Mutational series of a minibinder against an Actinomycetota histidine phosphatase family protein

The binder covers a loop-rich surface of its target, a histidine phosphatase family protein from Actinomycetota. This surface combines a charged, polar pocket with exposed aromatic, leucine and proline side chains. The binder is a helical protein of 79 residues whose second helix supplies most of the starting contacts. All structures and binding outcomes here are computed, and none of the binders has been made or assayed.

Target sequence: MGQTIHFVRHGEVYNPEKILYGLQPGWRLSDRGLEMAHAVAEWSKTLNLGAIHSSPLQRAQETSVPIIANHDLKLTTDSNLIEARNIFEGKKFELGSGVLRHPKSWRYLWNPWRPSWGEPYSELINRMLKGLFAARDAASGKDAICVSHQLPIWILRSAIEGRRLLHDPRKRECSLASVTSFELNTDGMISSVSYSEPAKHLLQK

Starting binder sequence: MSVFEIFLKFLEYVKEEYGLSKEEQERLENAFDAFMDELEEAGIDDEEEQKKMFLEWFKNLMGMSDEEMEEMKRKVGLI

The two are predicted to dock like this:
């Protein structure tokens, strides 16, 4: 039997004002989000875990806390597991600083091909794979948990399953506090993917 | 038309106008995915509100004027 690396999407964030918070720090779980984290922790009790890794963002860190409490393990923060970048954040729209050094560079202000757009799928997939393999290695033959975010988890799964990466976002299978599980073969390579929703009873309709 | 269907039409328009490299196309597609993910995370699930926010987001991302945006919307059949 191979090793399994479980990717957990963080629980619901407290956000009554519906702010687009992206990568901003300081966004805590809601009360329901904490209940979701406890549901994942309960689900995890049957696992033989050797490692628990988390995105550096507070919402992922807080989701990890109840899980750690059930296992005698230390939480590792891995920046590879962080949320996908979204350049809509106002500060990131101030473009052109390095590009304006050359006279011909001013055309890039009109060109949608400017590199200031979000992270390409390949970069996202590569860093999520690095996160997966880091947890694999840290777990020393046991299972691992990686707490991360919806889009990174879904894109990694889509790449592994050979799905089209561009898809209707409303049809993603990655609910709050869900678990996307990557089973590894004896060579340490991903052989299958499965999905479960320990917190399904807490999801809003 | 859903926001995703609108994005697909806008993507085709931009590809025809400028010719995108594979990396440029992937960056734009991922930017859309990340934007929609942020709307969901914020609890913004009304489709008409999402559409309005998407249109403003895409205009700003591409650096389009209101007139350029209106022309694109017209050419893809949104208006």
């Amino acid at each position: 039997m191979g090793q399994t690396i479980h990717f957990v999407r963080h629980g619901e964030v407290y956000n009554p004002e519906k702010i687009l918070y992206g990568l901003q720090p300081g966004w805590r779980l809601s009360d329901r989000g904490l209940e979701m984290a406890h549901a994942v922790a309960e689900w995890s009790k049957t696992l033989n875990l050797g490692a628990i890794h988390s995105s550096p963002l507070q919402r992922a860190q807080e989701t990890s806390v109840p899980i750690i409490a059930n296992h005698d393990l230390k939480l590792t923060t891995d920046s590879n597991l962080i949320e996908a970048r979204n350049i809509f954040e106002g500060k990131k729209f101030e473009l052109g600083s390095g590009v304006l050094r050359h006279p011909k560079s001013w055309r890039y202000l009109w060109n949608p091909w400017r590199p200031s757009w979000g992270e390409p799928y390949s970069e996202l997939i590569n860093r999520m794979l690095k996160g997966l393999f880091a947890a694999r290695d840290a777990a020393s033959g046991k299972d691992a948990i990686c707490v991360s975010h919806q889009l990174p988890i879904w894109i990694l799964r889509s790449a592994i399953e050979g799905r089209r990466l561009l898809h209707d976002p409303r049809k993603r299978e990655c609910s709050l506090a869900s678990v996307t599980s990557f089973e590894l073969n004896t060579d340490g390579m991903i052989s299958s993917v499965s999905y479960s929703e320990p917190a399904k009873h807490l999801l809003q309709k | 038309m859903s926001v995703f269907e609108i994005f697909l039409k806008f993507l085709e328009y931009v590809k025809e106008e400028y010719g995108l490299s594979k990396e440029e196309q992937e960056r734009l597609e991922n930017a859309f995915d990340a934007f929609m993910d942020e709307l969901e995370e914020a609890g913004i699930d009304d489709e008409e509100e999402q559409k309005k926010m998407f249109l403003e987001w895409f205009k700003n991302l591409m650096g389009m004027s209101d007139e350029e945006m209106e022309e694109m919307k017209r050419k893809v059949g949104l208006i």

Each variant is compared with its parent, the best design up to that point. Mutated residues always belong to the binder.

1. Methionine in place of Phe35 is combined with isoleucine in place of Glu41. Phe35 grazes target Asn86 and Phe88, while Glu41 forms a salt bridge with target Arg9 and hydrogen bonds to His10 and Tyr21. The predicted consequence for complex formation is a loss, and the parent is kept. The variant cannot be placed reliably on the target, so removal of the glutamate's polar bonds is only a plausible cause.

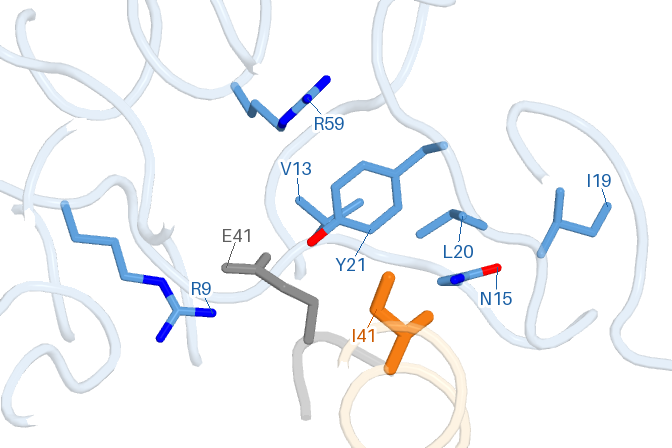
Isoleucine in place of Glu41 near target Arg9, Tyr21 and Arg59, with the old side chain gray, the new one orange and target residues blue. The close-ups each come from a single predicted structure, whose polar contacts are dashed; some don't hold up in repeat predictions, and the text doesn't count them.

2. Threonine in place of Asp37 alters a residue that pairs with target Arg172, rests against Gln150 and Leu151, and lies near the like-charged Glu83. The model indicates a stronger interface, and the variant becomes the parent. The binder shifts, and Thr37 hydrogen bonds to target Arg172. A neutral hydroxyl probably retains this partner while relieving repulsion from Glu83.

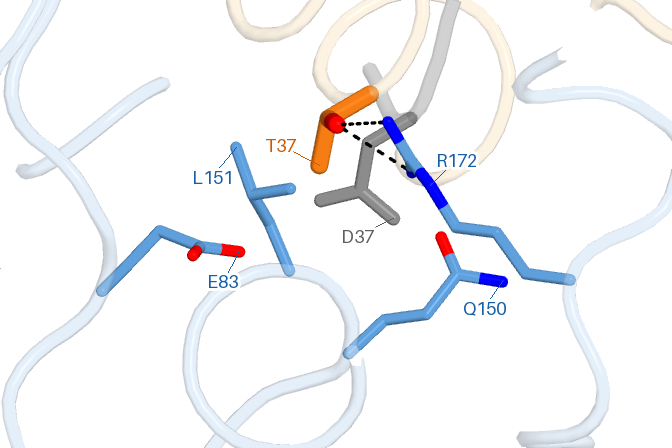
Threonine in place of Asp37, with target Glu83, Gln150, Leu151 and Arg172.

3. Glutamate in place of Leu11 accompanies isoleucine in place of Ala34. Leu11, in helix 1, has no persistent target contact, and Ala34, in helix 2, touches target Asn86. Applied to this binder, the pair is predicted to benefit binding, and both are carried forward. In a shifted pose, Ile34 meets target Ala84, Arg85, Asn86 and Gly118, whereas Glu11 only brushes Leu166. Better filling at position 34 is the likelier cause, although neither mutation is isolated.

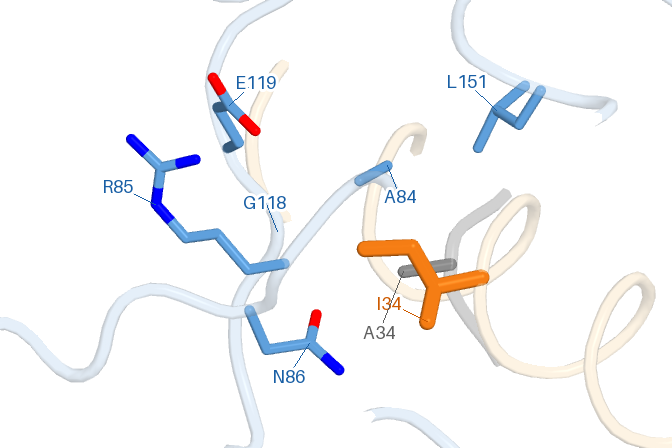
Isoleucine in place of Ala34, with target Ala84, Arg85, Asn86 and Gly118.

4. Phenylalanine in place of Glu38 is paired with glutamine in place of Glu47. Glu38 lies against target Leu20 and Gly22, and Glu47, in helix 3, against target Arg170. The computed result is essentially unchanged from the parent, which is retained. The binder moves, with Phe38 contacting target Gly22, Glu83 and Asn86 and Gln47 scarcely reaching Arg170. Gained and lost contacts may cancel.

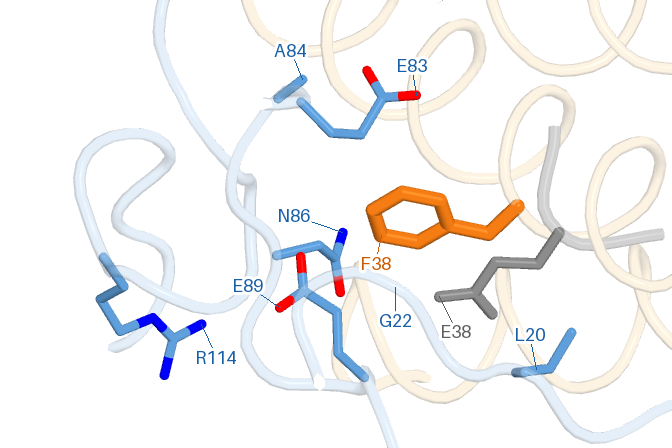
Phenylalanine in place of Glu38, with target Leu20, Gly22, Glu83 and Asn86.

5. Methionine in place of Phe32 comes with aspartate in place of Glu41. Phe32 rests on target Pro169, and Glu41 bonds to target Arg9 and Tyr21. In the modelled complex, the variant binds far less favorably than the parent and is set aside. The pose shifts, and Met32 finds no lasting contact. Asp41 keeps the salt bridge but bonds to Tyr21 through backbone. Lost aromatic packing and the acid's shorter reach could both contribute.

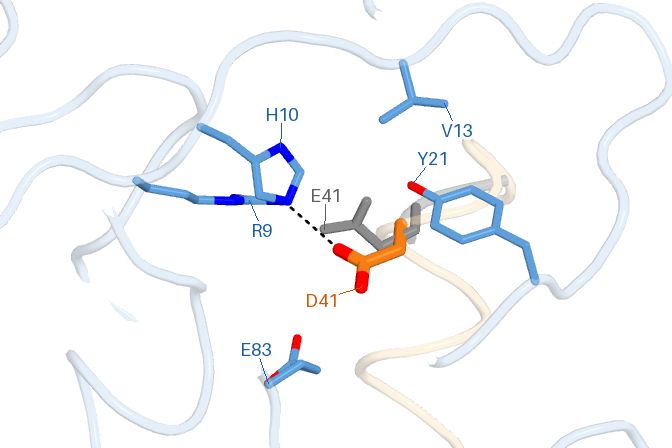
Aspartate in place of Glu41, with target Arg9, His10, Tyr21 and Glu83.

6. Glutamine in place of Asp33 changes a residue midway along helix 2 that hydrogen bonds to target Tyr121, touches Leu151 and forms a salt bridge with Arg172. The mutation is predicted to be roughly neutral for binding and is not adopted. Gln33 gives up the Tyr121 bond and the salt bridge but hydrogen bonds to target His167 and Arg172. The exchange suggests that negative charge is dispensable here if other polar bonds replace it.

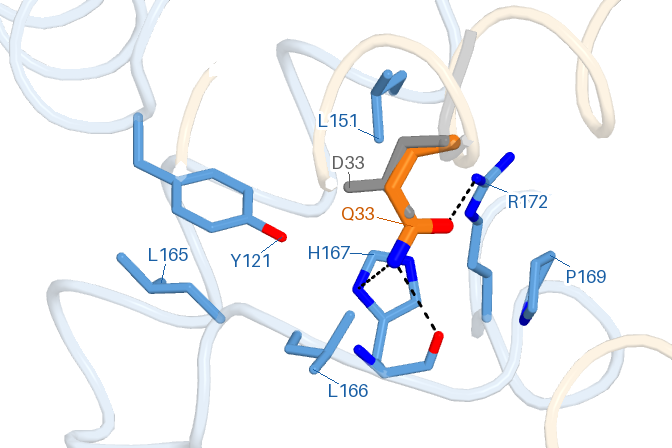
Glutamine in place of Asp33, with target Tyr121, Leu151, His167 and Arg172.

7. Histidine in place of Phe4 changes a helix 1 ring that lies along the target loop from Leu166 to Pro169. For complex formation, the predicted consequence is a large loss, so the parent stands. His4 still touches target His167, Asp168 and Pro169 and adds a hydrogen bond to the His167 backbone, but it leaves Leu166. That bond apparently cannot repay the lost hydrophobic contact and the cost of burying a more polar ring.

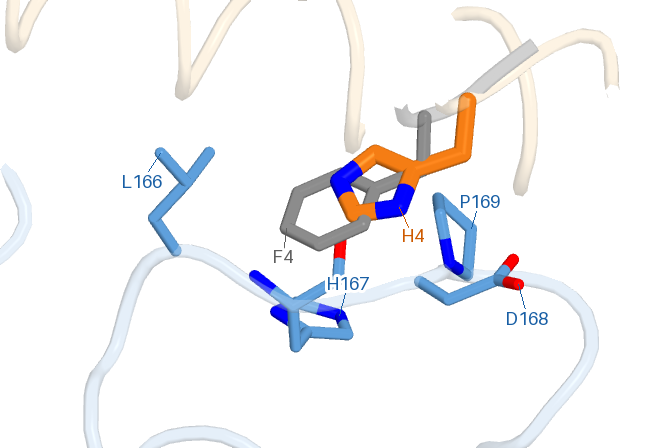
Histidine in place of Phe4, with target Leu166, His167, Asp168 and Pro169.

8. Tryptophan in place of Glu29 is combined with aspartate in place of Gly43. Glu29 contacts target Tyr121 and Leu166, while Gly43, in the loop after helix 2, skims target Lys18. According to the model, the interface is about as strong as before, and the parent is kept. Trp29 has the same partners as the glutamate, and Asp43 makes a backbone hydrogen bond to Lys18. Extra bulk at position 29 seems to offer little.

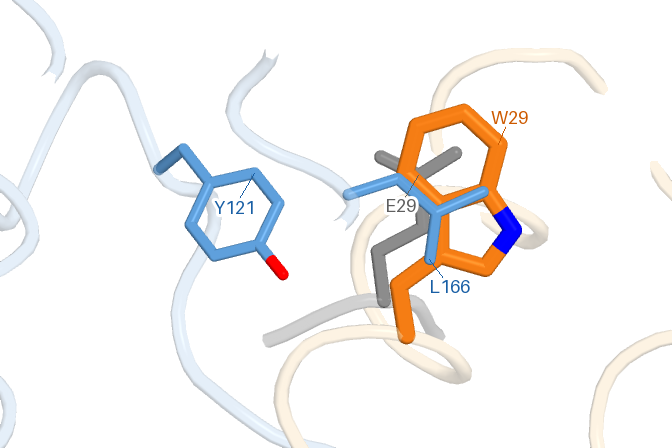
Tryptophan in place of Glu29, with target Tyr121 and Leu166.

9. This variant has isoleucine in place of both Phe7 and Asn30. Phe7 lightly touches target Leu166, while Asn30 lies along target Gly118 to Tyr121 and hydrogen bonds to the Glu119 backbone. In this binder, the pair is predicted to be detrimental to binding and is dropped. The pose changes, Ile7 has no stable contact, and Ile30 retains only target Pro120 and Tyr121. A hydrocarbon side chain cannot bond to the target backbone, which may account for the decline.

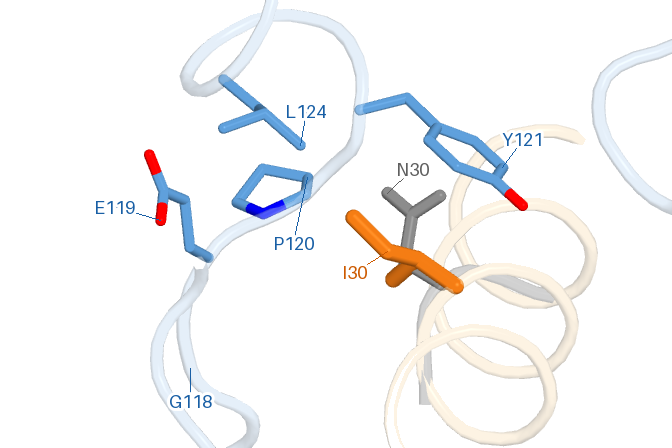
Isoleucine in place of Asn30, with target Gly118, Glu119, Pro120 and Tyr121.

10. Tyrosine in place of Arg27 accompanies serine in place of Asn30. Arg27 lies against target Trp117 and Pro120 and shares a backbone hydrogen bond with Gly118, while Asn30 bonds to the target Glu119 backbone. The computed result is an improvement on the parent, and both mutations are carried forward. Tyr27 preserves the arginine's contacts, and the smaller Ser30 keeps the Glu119 bond. An aromatic ring may suit the tryptophan and proline better, but the similar contacts do not settle the cause.

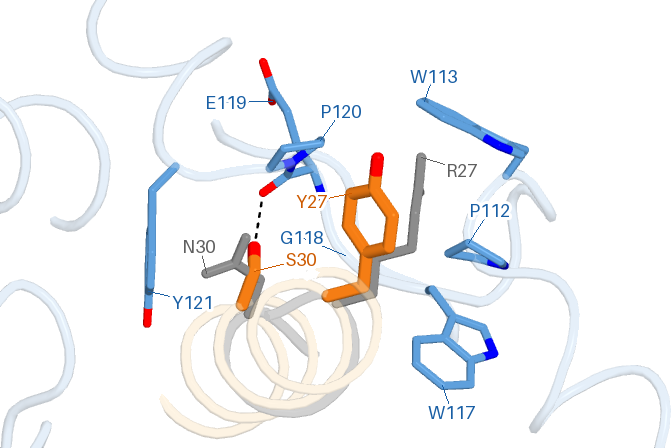
Tyrosine in place of Arg27 and serine in place of Asn30, with target Trp117, Gly118, Glu119 and Pro120.

11. Histidine in place of Ala31 is paired with tryptophan in place of Ala42. These helix 2 alanines touch target Trp117 and Lys18, respectively. When the complex is modelled, the variant binds far less favorably than the parent, which is retained. No dependable arrangement on the target emerges. Either larger side chain might crowd a close approach between the proteins, but there are no contacts to confirm this.

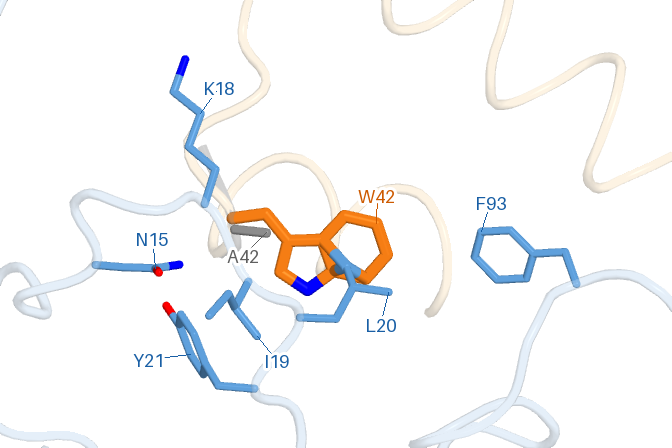
Tryptophan in place of Ala42, with target Asn15, Lys18, Leu20 and Tyr21.

12. This variant has tyrosine in place of both Glu26 and Glu41. Glu26 leans on target Tyr121, and Glu41 bonds to target Arg9 and Tyr21. The combination is predicted to be strongly unfavorable for binding and is not adopted. The binder shifts, and Tyr26 hardly reaches Tyr121. Tyr41 hydrogen bonds to target Glu83 and the backbone of Gln150 and Leu151, but the Arg9 salt bridge is gone. The new bonds probably fail to offset that loss and the displacement.

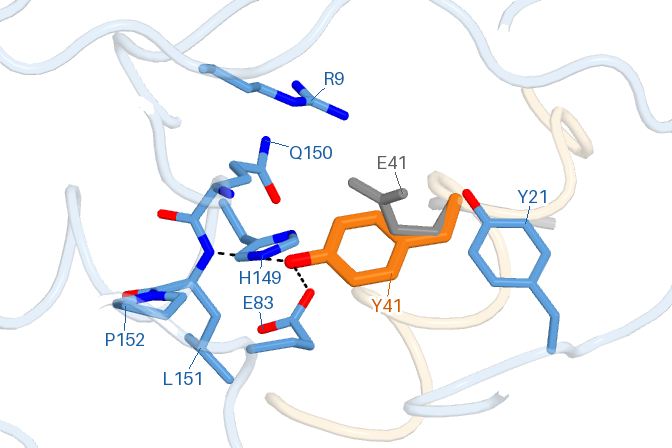
Tyrosine in place of Glu41, with target Arg9, Tyr21, Glu83 and Gln150.

13. Histidine in place of Asp33 comes with asparagine in place of Leu61. Asp33 bonds to target Tyr121 and Arg172, while Leu61, in helix 3, grazes target Tyr108 and Ser116. The predicted effect on complex formation is a gain, and the variant becomes the parent. His33 forgoes the Arg172 salt bridge but keeps the Tyr121 bond, contacts target Leu151, Leu166 and His167, and bonds to the His167 backbone. Asn61 bonds to the target Ser116 backbone. Either set of added interactions could be responsible.

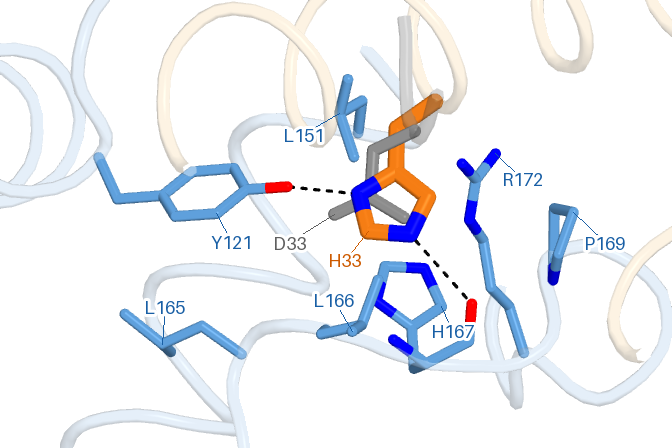
Histidine in place of Asp33, with target Tyr121, Leu151, Leu166, His167 and Arg172.

14. Tyrosine in place of Gly19 is combined with methionine in place of His33. Gly19, in the loop after helix 1, brushes target Gly98, Val99 and His102, while His33 hydrogen bonds to target Tyr121 and His167. The model indicates a weaker interface, and the parent is kept. Tyr19 rests on His102. Met33 extends its packing to target Pro169 but loses both side-chain hydrogen bonds, suggesting that packing alone is insufficient here.

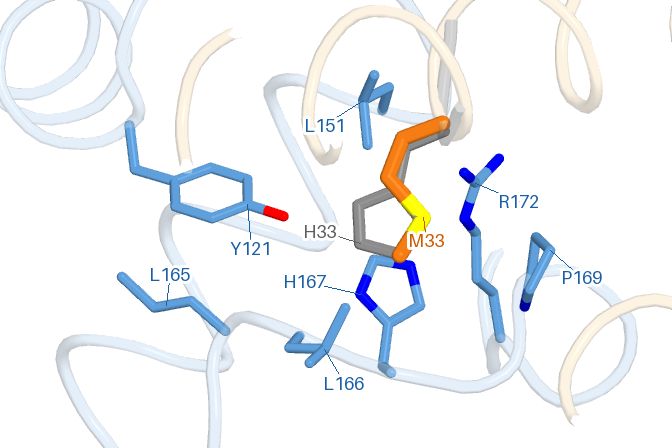
Methionine in place of His33, with target Tyr121, Leu166, His167 and Pro169.

15. Phenylalanine in place of Glu11 accompanies threonine in place of Glu41. Glu11 makes marginal contact with target Leu166, and Glu41 bonds to target Arg9, His10 and Tyr21. Applied to this binder, the mutations are expected to impair binding, and neither is retained. Phe11 finds no consistent partner, and Thr41 merely touches Tyr21. Loss of the polar network with a short, uncharged side chain is the probable cause.

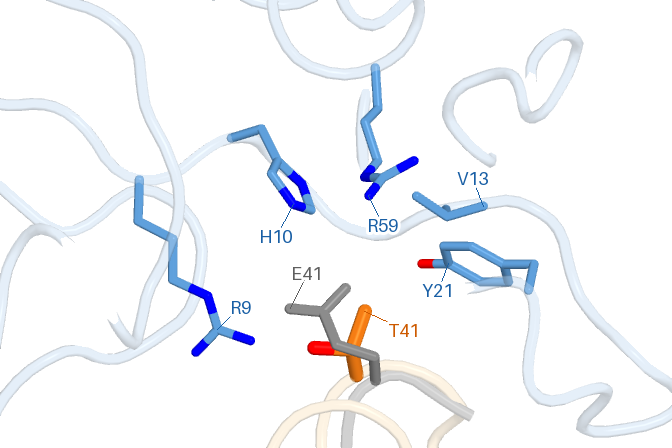
Threonine in place of Glu41, with target Arg9, His10 and Tyr21.

16. Isoleucine in place of His33 is paired with valine in place of Gly43. His33 bonds to target Tyr121, His167 and, through its backbone, Arg172, while Gly43 skims target Lys18. The computed result is a large regression from the parent, which stands. Ile33 contacts target Leu151, Leu166, His167 and Pro169 but makes none of those bonds, and Val43 gains a backbone bond to Lys18. Unsatisfied polar groups around position 33 may explain the result, although valine could also strain the loop.

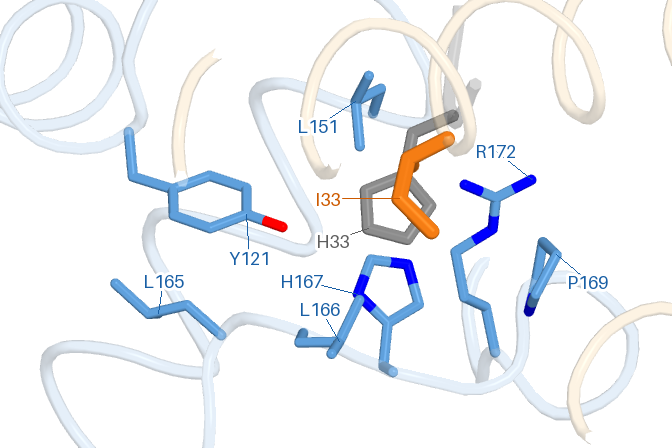
Isoleucine in place of His33, with target Tyr121, Leu151, His167 and Arg172.

17. Valine in place of Glu24 comes with isoleucine in place of Thr37. Glu24, early in helix 2, touches target Trp117, and Thr37 hydrogen bonds to target Arg172. In the computed complex, the variant binds less favorably than the parent and is set aside. Val24 meets target Leu95 and Trp117, while Ile37 lies against target Gln150, Leu151 and Arg172 without a hydrogen bond. The hydroxyl may be worth more than added nonpolar contact at this partly charged site.

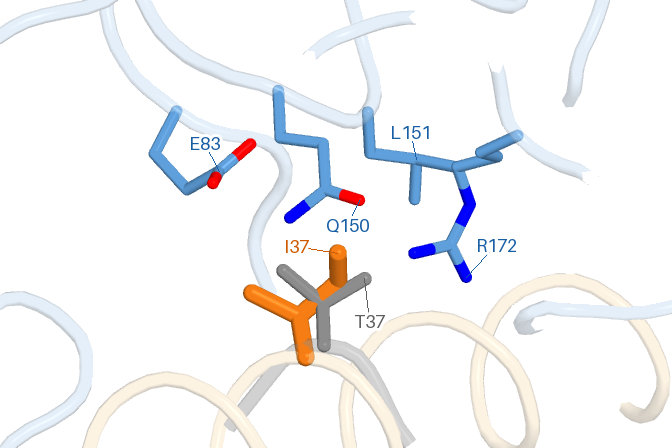
Isoleucine in place of Thr37, with target Glu83, Gln150, Leu151 and Arg172.

18. Phenylalanine in place of Ile34 is combined with glutamine in place of Gly43. Ile34 sits against target Ala84 and Arg85, and Gly43 just reaches target Lys18. The pair is predicted to be unfavorable for binding, and the parent is kept. Phe34 contacts target Ala84 and Asn86 but leaves Arg85, and Gln43 hydrogen bonds to target Glu12. Helix 2 also loses backbone bonds to target Tyr121, perhaps because the larger ring unsettles its fit, though the two mutations are not separated.

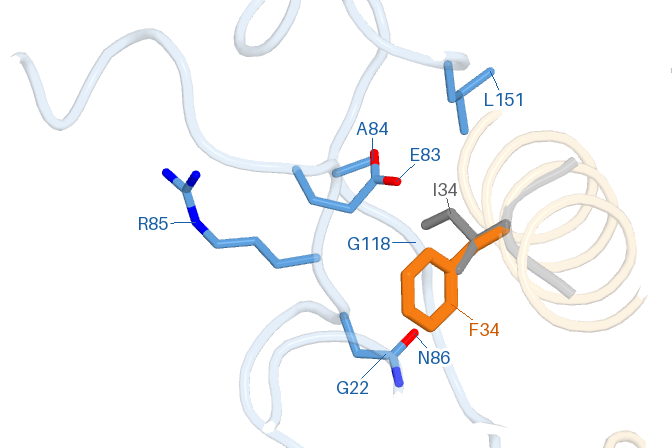
Phenylalanine in place of Ile34, with target Ala84, Arg85 and Asn86.

The best design overall is variant 13, which has a confidently modelled interface and is predicted to bind far better than the starting binder. It carries Glu11, Tyr27, Ser30, His33, Ile34, Thr37 and Asn61, accumulated through variants 2, 3, 10 and 13.

Final binder sequence: MSVFEIFLKFEEYVKEEYGLSKEEQEYLESAFHIFMTELEEAGIDDEEEQKKMFLEWFKNNMGMSDEEMEEMKRKVGLI

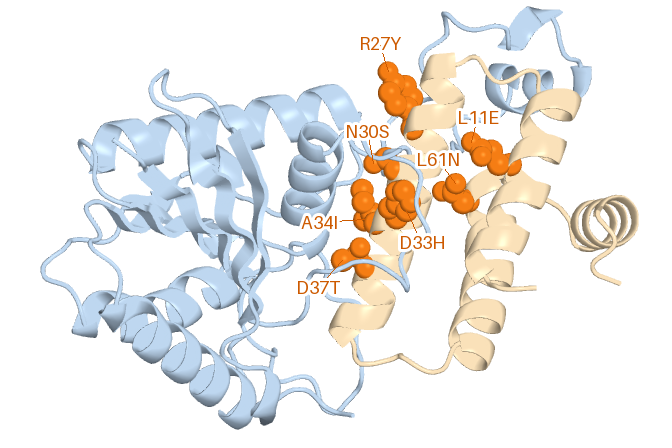
The whole final complex, with the target pale blue, the binder pale orange and side chains that differ from the start as orange spheres.

The predictions favor an interface carried by binder helix 2, with polar side chains wherever the target offers bonding partners. They prefer glutamate at position 41 to reach target Arg9, His10 and Tyr21, and a neutral hydroxyl at 37 to engage target Arg172 without repelling Glu83. Position 33 appears to need hydrogen bonding to target Tyr121 or His167, and histidine reaches both. Position 30 suits a small polar residue that bonds to the target Glu119 backbone.

For packing, the predictions favor phenylalanine at binder positions 4 and 32 against the target loop around Pro169, tyrosine at 27 against target Trp117 and Pro120, and a medium-sized aliphatic residue at 34. They disfavor histidine at 4, nonpolar side chains at 30, 33 and 37, replacement of Glu41, and enlargement of Ala31 and Ala42 together. The preferences at positions 4 and 37 rest on single mutations, while the others are inferred mainly from paired mutations and are less certain.